Biochemist: How does a small protein cover a surface where greasy side chains lie among charged and polar ones? That is the problem facing this 90-residue minibinder against integration host factor subunit beta, from Gammaproteobacteria.

The target sequence is: MTKSDLIENVAKNQSHLAPKDIELAVKELLETMSQSLSRGERIEIRGFGSFSLHFRPPRVGRNPKSGESVVLSGKSVPHFKPGKELRERVDNLFQQSDSSE

The starting binder is: EDEDEDEGEEGLSEFFLRSFYSGFAAESRRSVRSFLRRVRRARSPAAYAAVIFSGNGRLRPSARRLARRLSPRRYRTAIIVIEELARMAQ

The predicted pose of the binder on its target:
């Protein structure tokens, strides 16, 4: 699903709303979320889940040209943690084959 | 080092929207209705933002940012956006 898909569906079902107003409402929400994550803040939405940055620690890598060890700096990546019900459904999809041993 | 990492805001927007959709699809209908009722009861941009960016009884910095960005008219449209996203996922 894209931002355009959401805007189009809202406009179709809410014909009295100008598409530009819908676009701005979507944009303001998503930009606020982006800015919050960029600052390292956690976004919680009750009854739904949470968004956060997961920091990948610095690690030693290898320069493919020279073969020399290189320190790769830490990197932040976005992560969505779904609510309790979604985690239970994922667990039920049988991701425990390794743990049964 | 995928090229998709360089898309910046568009990639993050898609991440947020996919996460909203999957979150609503995974939640029970009762939980979604409870959330949407709280969103619909918002009577100001600040109230809307506080529902969206919930926390331990404190107004989160994210909620303050959203409340400052939304006009009094725009937050009602934003409520409809959230309702439609939940409907699409249900």
């Amino acid at each position: 699903m894209t931002k355009s898909d959401l805007i189009e569906n809202v406009a179709k079902n809410q014909s009295h709303l100008a598409p530009k107003d819908i676009e701005l409402a979507v944009k303001e929400l998503l930009e606020t979320m982006s800015q919050s994550l960029s600052r390292g803040e956690r976004i919680e939405i009750r009854g739904f889940g949470s968004f956060s940055l997961h920091f990948r620690p610095p690690r030693v890598g290898r320069n493919p040209k020279s073969g020399e060890s290189v320190v790769l700096s830490g990197k932040s990546v976005p992560h969505f943690k779904p609510g309790k019900e979604l985690r239970e459904r994922v667990d039920n999809l049988f991701q425990q084959s390794d743990s049964s041993e | 080092e995928d090229e998709d990492e360089d898309e910046g805001e568009e990639g993050l927007s898609e991440f947020f929207l996919r996460s909203f959709y999957s979150g609503f699809a995974a939640e029970s209908r009762r939980s979604v209705r409870s959330f949407l009722r709280r969103v619909r009861r918002a009577r100001s941009p600040a109230a809307y933002a506080a529902v969206i960016f919930s926390g331990n009884g404190r107004l989160r910095p994210s909620a303050r940012r959203l409340a400052r960005r939304l006009s009094p008219r725009r937050y009602r449209t934003a409520i409809i956006v959230i309702e439609e996203l939940a409907r699409m996922a249900q």

Structural biologist: Nothing here is measured; the structures and all effects on binding are a model's predictions.

Biochemist: The binder's F16, in helix 1, rests against target L30, M33, S34, L37 and F51. What does F to L at position 16 do?

Structural biologist: Predicted binding is essentially unchanged. Leucine keeps target M33, S34 and F51 but loses L30 and L37, so an aromatic ring seems dispensable here.

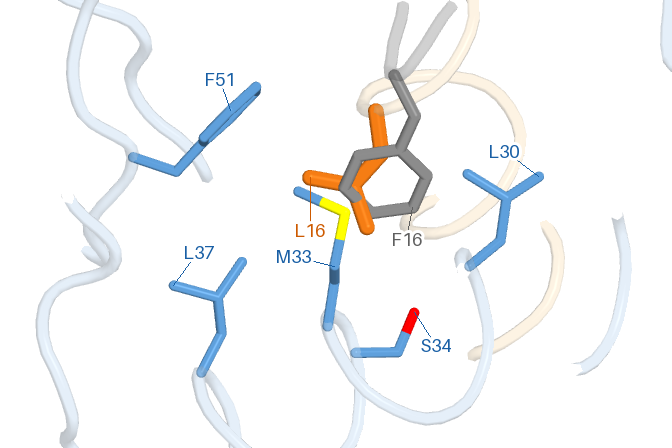
F to L at position 16 beside target L30, M33, S34, L37 and F51, with the old side chain gray, the new orange and target residues blue. In every panel, a dashed line is a polar contact in that particular model; the discussion ignores those that don't recur across predictions.

Biochemist: And S to G at position 54? This loop serine hydrogen-bonds to the backbones of target E44 and R46.

Structural biologist: The modelled interaction stays about level. Glycine loses the R46 bond but retains the one to E44, which needs no side chain.

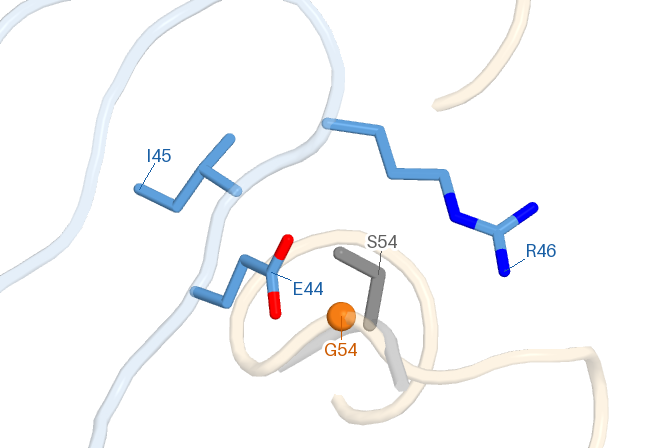
S to G at position 54, near target E44, I45 and R46.

Biochemist: What about F to I at position 16, in that same patch around target M33?

Structural biologist: Predicted binding is improved, and this becomes the working design. Isoleucine keeps all the phenylalanine's partners, including target L30 and L37, which leucine misses. Its branching near the backbone probably fits this patch more snugly than either.

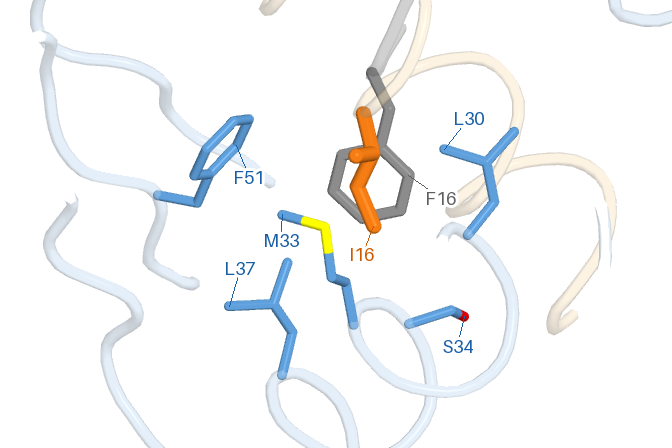
F to I at position 16, among target L30, M33, L37 and F51.

Biochemist: Take R to A at position 38, F to E at position 53 and R to E at position 60. Binder R38 contacts target R46, F53 meets target I43, and R60 has no steady partner.

Structural biologist: This variant is far less likely to bind, by the model, which cannot place it reliably. A charge replacing F53 beside hydrophobic residues is a plausible cause, though the mutations aren't separated.

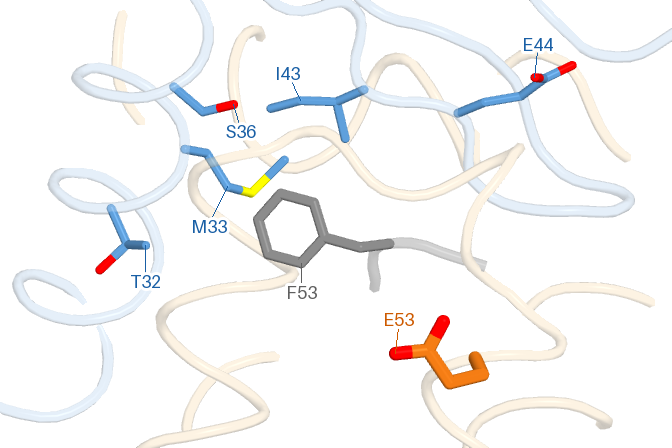
F to E at position 53, overlaid on the earlier design's pose near target M33 and I43.

Biochemist: Binder Y48 only grazes target L29. What follows from Y to F at position 48?

Structural biologist: Predicted binding hardly moves, so tyrosine stays. Phenylalanine settles against L29, apparently adding too little to matter.

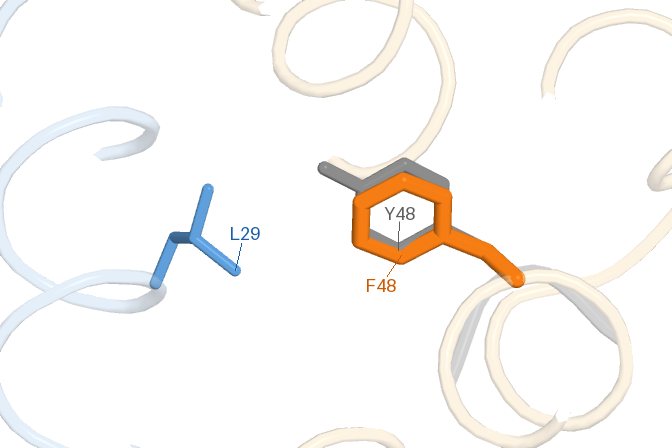
Y to F at position 48, beside target L29.

Biochemist: How about R to N at position 69? The arginine lies along target E28 and forms a salt bridge with E31.

Structural biologist: The modelled interaction gets weaker. Asparagine hydrogen-bonds to target T32 but loses both acidic partners, probably because it is short and neutral.

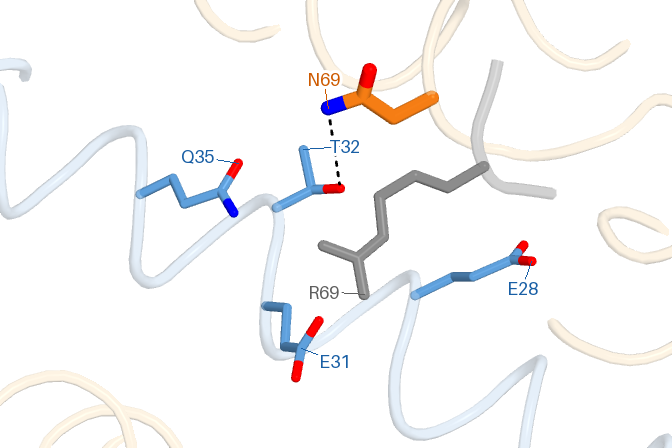
R to N at position 69, near target E28, E31 and T32.

Biochemist: Consider E to D at position 10, I to W at position 52 and E to S at position 84. On the target, the old residues respectively pair with K3, touch L29 and M33, and lie against L6, N9 and V10 while hydrogen-bonding to N13.

Structural biologist: Predicted binding is about the same. Binder D10 and S84 scarcely reach the target, while W52 meets target L29 and I45. Gains may offset losses, or these contacts may matter little.

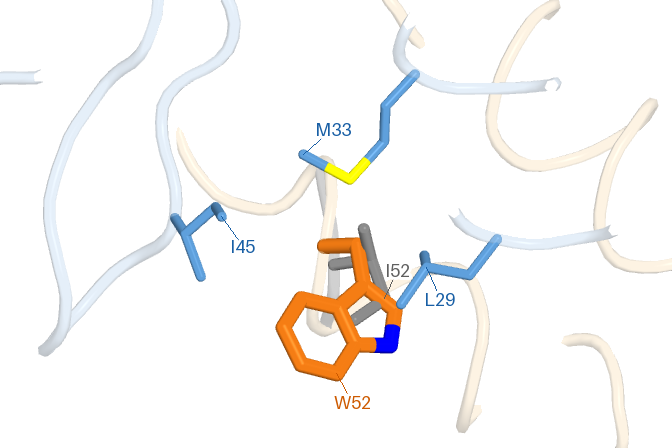
I to W at position 52, beside target L29, M33 and I45.

Biochemist: Suppose I to W at position 52 comes with V to M at position 51 and S to W at position 54. Binder I52 touches target L29 and M33, V51 skims target I45, and S54 has its backbone partners.

Structural biologist: The modelled interface holds roughly steady. W52 adds target I45, M51 remains marginal, and the loop loses its hydrogen bonds to target E44 and R46. Extra packing may compensate.

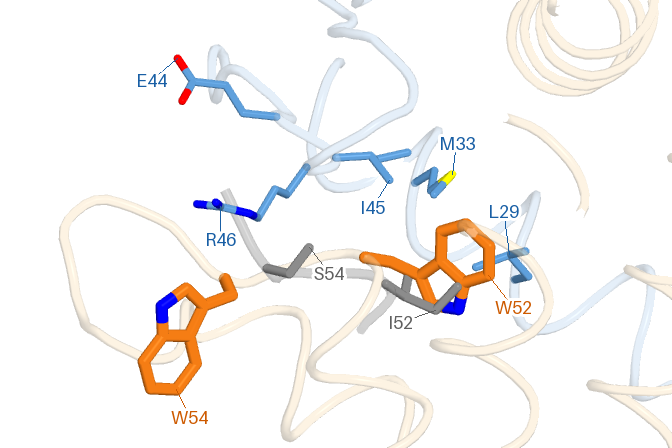
I to W at position 52 and S to W at position 54, near target M33, E44 and I45.

Biochemist: Next are E to M at position 27, S to D at position 31 and T to I at position 77. The glutamate bonds to target G83's backbone, the serine brushes G47, and the threonine touches I22 and A25.

Structural biologist: The modelled interaction gets stronger, and all three enter the working design. M27 lies against target F48, I77 adds target L17 and D21, and D31 sits near the like-charged target E85. Broader hydrophobic contact probably helps, but no single mutation can take the credit.

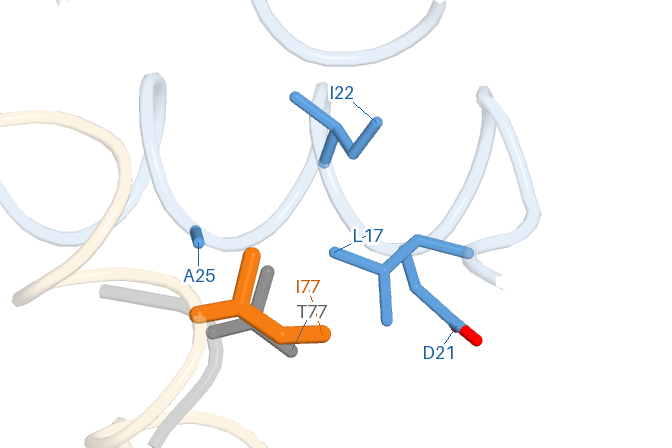
T to I at position 77, among target L17, D21, I22 and A25.

Biochemist: What of L to A at position 12, S to N at position 54 and A to L at position 78? The leucine touches target S34 and P78, the serine bonds to E44 and R46, and the alanine just reaches A25.

Structural biologist: Predicted binding is reduced. N54 keeps the bond to target E44 and L78 meets target A25 and L29, but A12 loses target P78, and binder I52 loses its packing. Those losses may outweigh the gains.

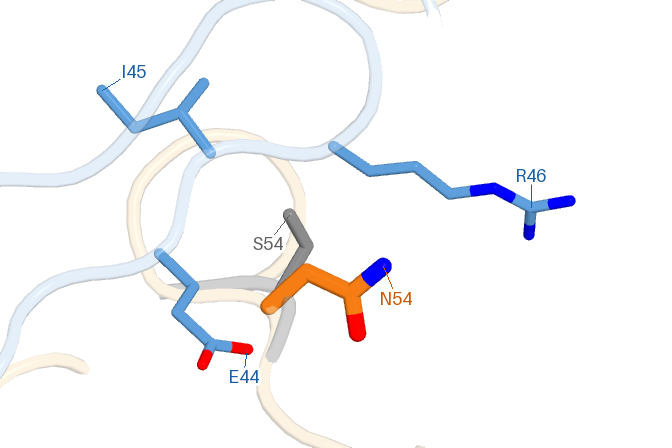
S to N at position 54, beside target E44, I45 and R46.

Biochemist: Then L to K at position 66, I to W at position 77 and L to Y at position 85? These respectively cover target L29 and T32, the patch around I22, and M1 and L6.

Structural biologist: The modelled interface deteriorates sharply, leaving no trustworthy arrangement to inspect. A buried lysine or crowding by the larger rings could be responsible.

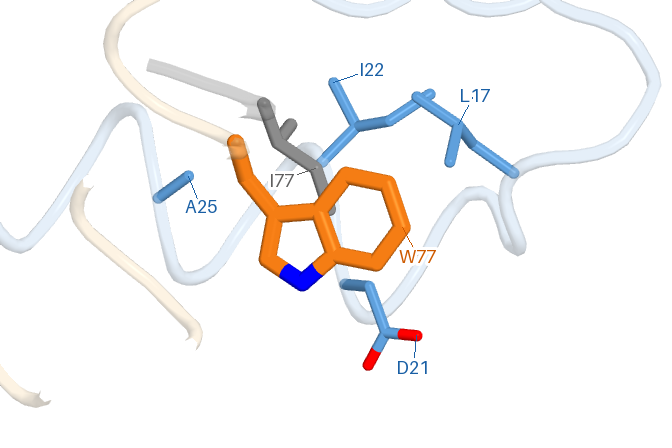
I to W at position 77, with target L17, D21, I22 and A25.

Biochemist: Binder R69 now contacts target E28, E31 and T32. What happens with R to W at position 69?

Structural biologist: By the model, it is less likely to bind. Tryptophan keeps only E28. Together with the asparagine result, this suggests that the acidic patch prefers a long, positive side chain.

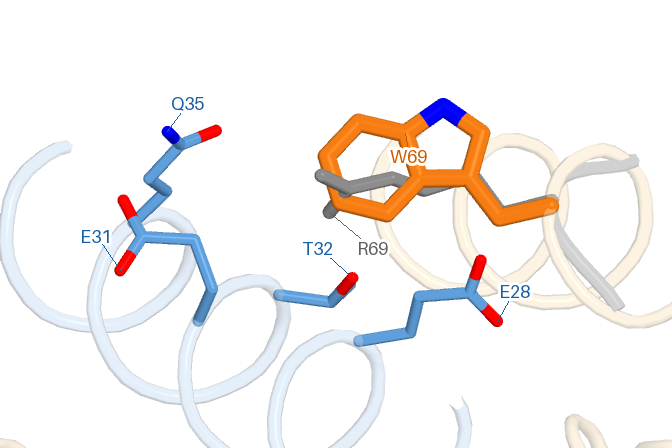
R to W at position 69, near target E28, E31 and T32.

Biochemist: How about A to P at position 26, L to I at position 85 and M to R at position 88? The alanine grazes target L86; the others share target M1 and L6, with the methionine also reaching N9.

Structural biologist: There is little change in predicted binding. P26 brushes target R89, I85 keeps target L6, and R88 keeps target M1, suggesting tolerant edges. Binder R69 also loses its salt bridge, so that bond alone may not explain arginine's value.

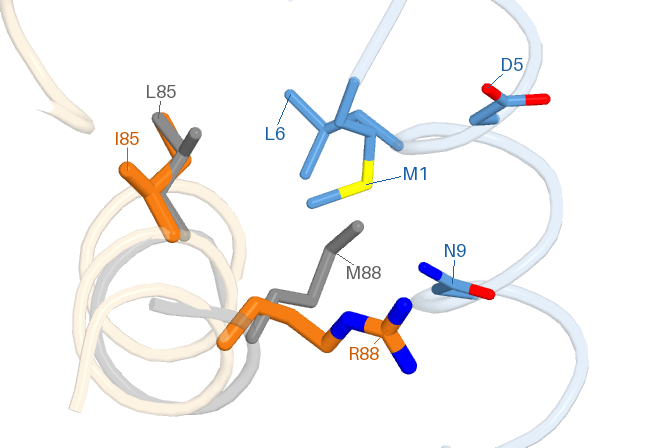
M to R at position 88 and L to I at position 85, near target M1, L6 and N9.

Biochemist: Take I to L at position 16, F to L at position 53 and I to V at position 79. I16 fills its patch, F53 touches target T32, M33 and I43, and I79 has no stable contact.

Structural biologist: The modelled interaction weakens. L16 loses target L30 and L37, L53 keeps only target M33, and V79 stays uninvolved. Thinner packing is the likely cause, consistent with the earlier preference for isoleucine.

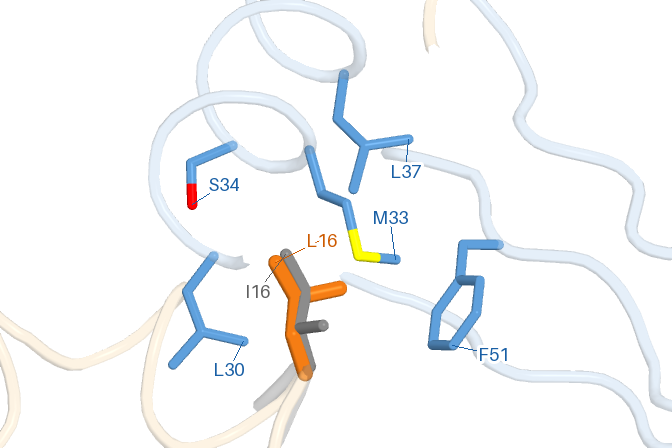
I to L at position 16, among target L30, M33, L37 and F51.

Biochemist: And S to A at position 19, L to N at position 59 and S to A at position 62? S19 touches target F51 and F80, L59 has no regular partner, and S62 hydrogen-bonds to target S36 and E41.

Structural biologist: Predicted binding is effectively unchanged. A19 keeps both rings, A62 loses its hydrogen bonds, and N59 gains one to target R42's backbone, possibly an even trade.

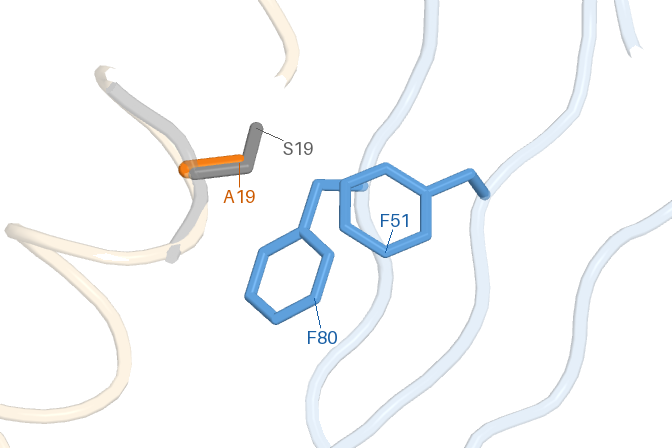
S to A at position 19, beside target F51 and F80.

Biochemist: Binder F20 sits against target M33, I45 and F48. What does F to Q at position 20 do?

Structural biologist: Predicted binding is greatly reduced. Glutamine retains only F48, and binder I52 loses target L29 and M33. A polar amide probably cannot replace the ring in this greasy pocket.

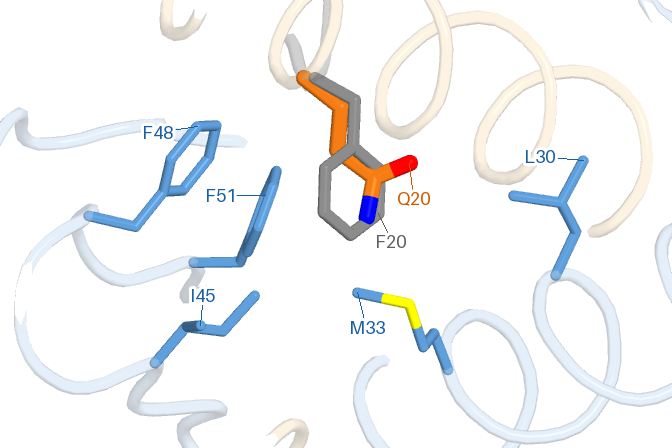
F to Q at position 20, among target M33, I45 and F48.

Biochemist: Consider L to M at position 12, Y to I at position 48 and I to R at position 77. The old residues respectively touch target S34 and P78, skim L29, and cover L17, D21, I22 and A25.

Structural biologist: The modelled interaction gets much weaker. M12 adds target L37 and L53, I48 makes no steady contact, and R77 trades its hydrophobic partners for a salt bridge with target D21. That trade may be costly, though it isn't isolated.

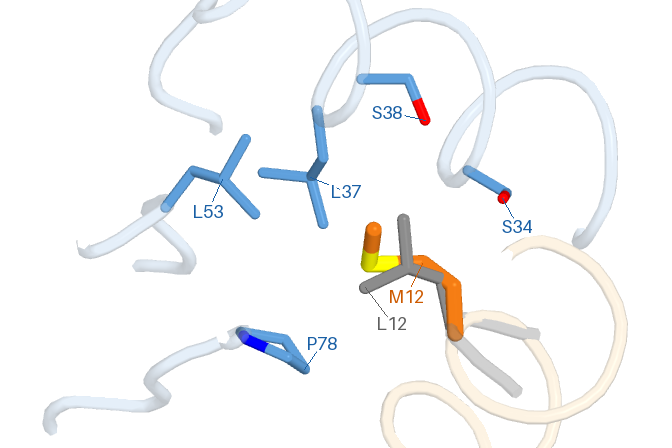
L to M at position 12, near target S34, L37, L53 and P78.

Biochemist: What about Y to F at position 48 in the current working design, where tyrosine still grazes target L29?

Structural biologist: It is about as likely to bind, by the model. The closer contact with L29 again brings no evident benefit.

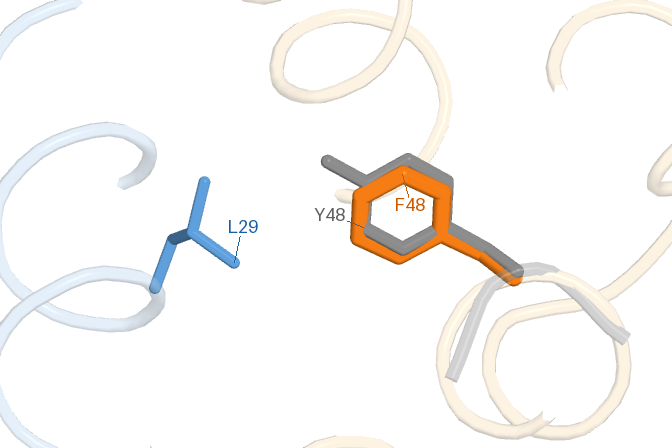
Y to F at position 48, next to target L29.

Biochemist: Which variant ranks highest overall?

Structural biologist: The working design carrying I16, M27, D31 and I77, with a confidently modelled interface and predicted binding far better than the start's. Its sequence is: EDEDEDEGEEGLSEFILRSFYSGFAAMSRRDVRSFLRRVRRARSPAAYAAVIFSGNGRLRPSARRLARRLSPRRYRIAIIVIEELARMAQ

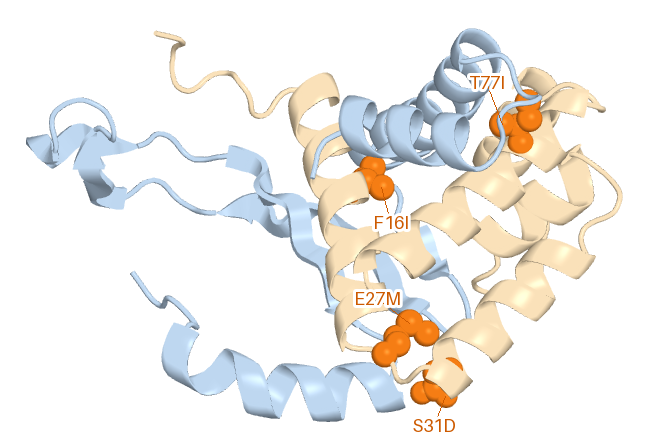
The final complex, with the target pale blue, the binder pale orange and side chains that differ from the start as orange spheres.

Biochemist: So what does this target want from a binder?

Structural biologist: The predictions favor a hydrophobic core around target M33, with isoleucine at binder position 16 and phenylalanine at 20, plus arginine at 69 facing target E28 and E31. Single mutations support those choices. Combined mutations suggest, less firmly, keeping binder L12, M27, F53, L66 and I77, while positions 19, 54, 62, 84 and 88 appear more forgiving.

The model disfavors polar or charged replacements within the hydrophobic contacts, and variants that thin that packing. An added contact alone does not guarantee better predicted binding.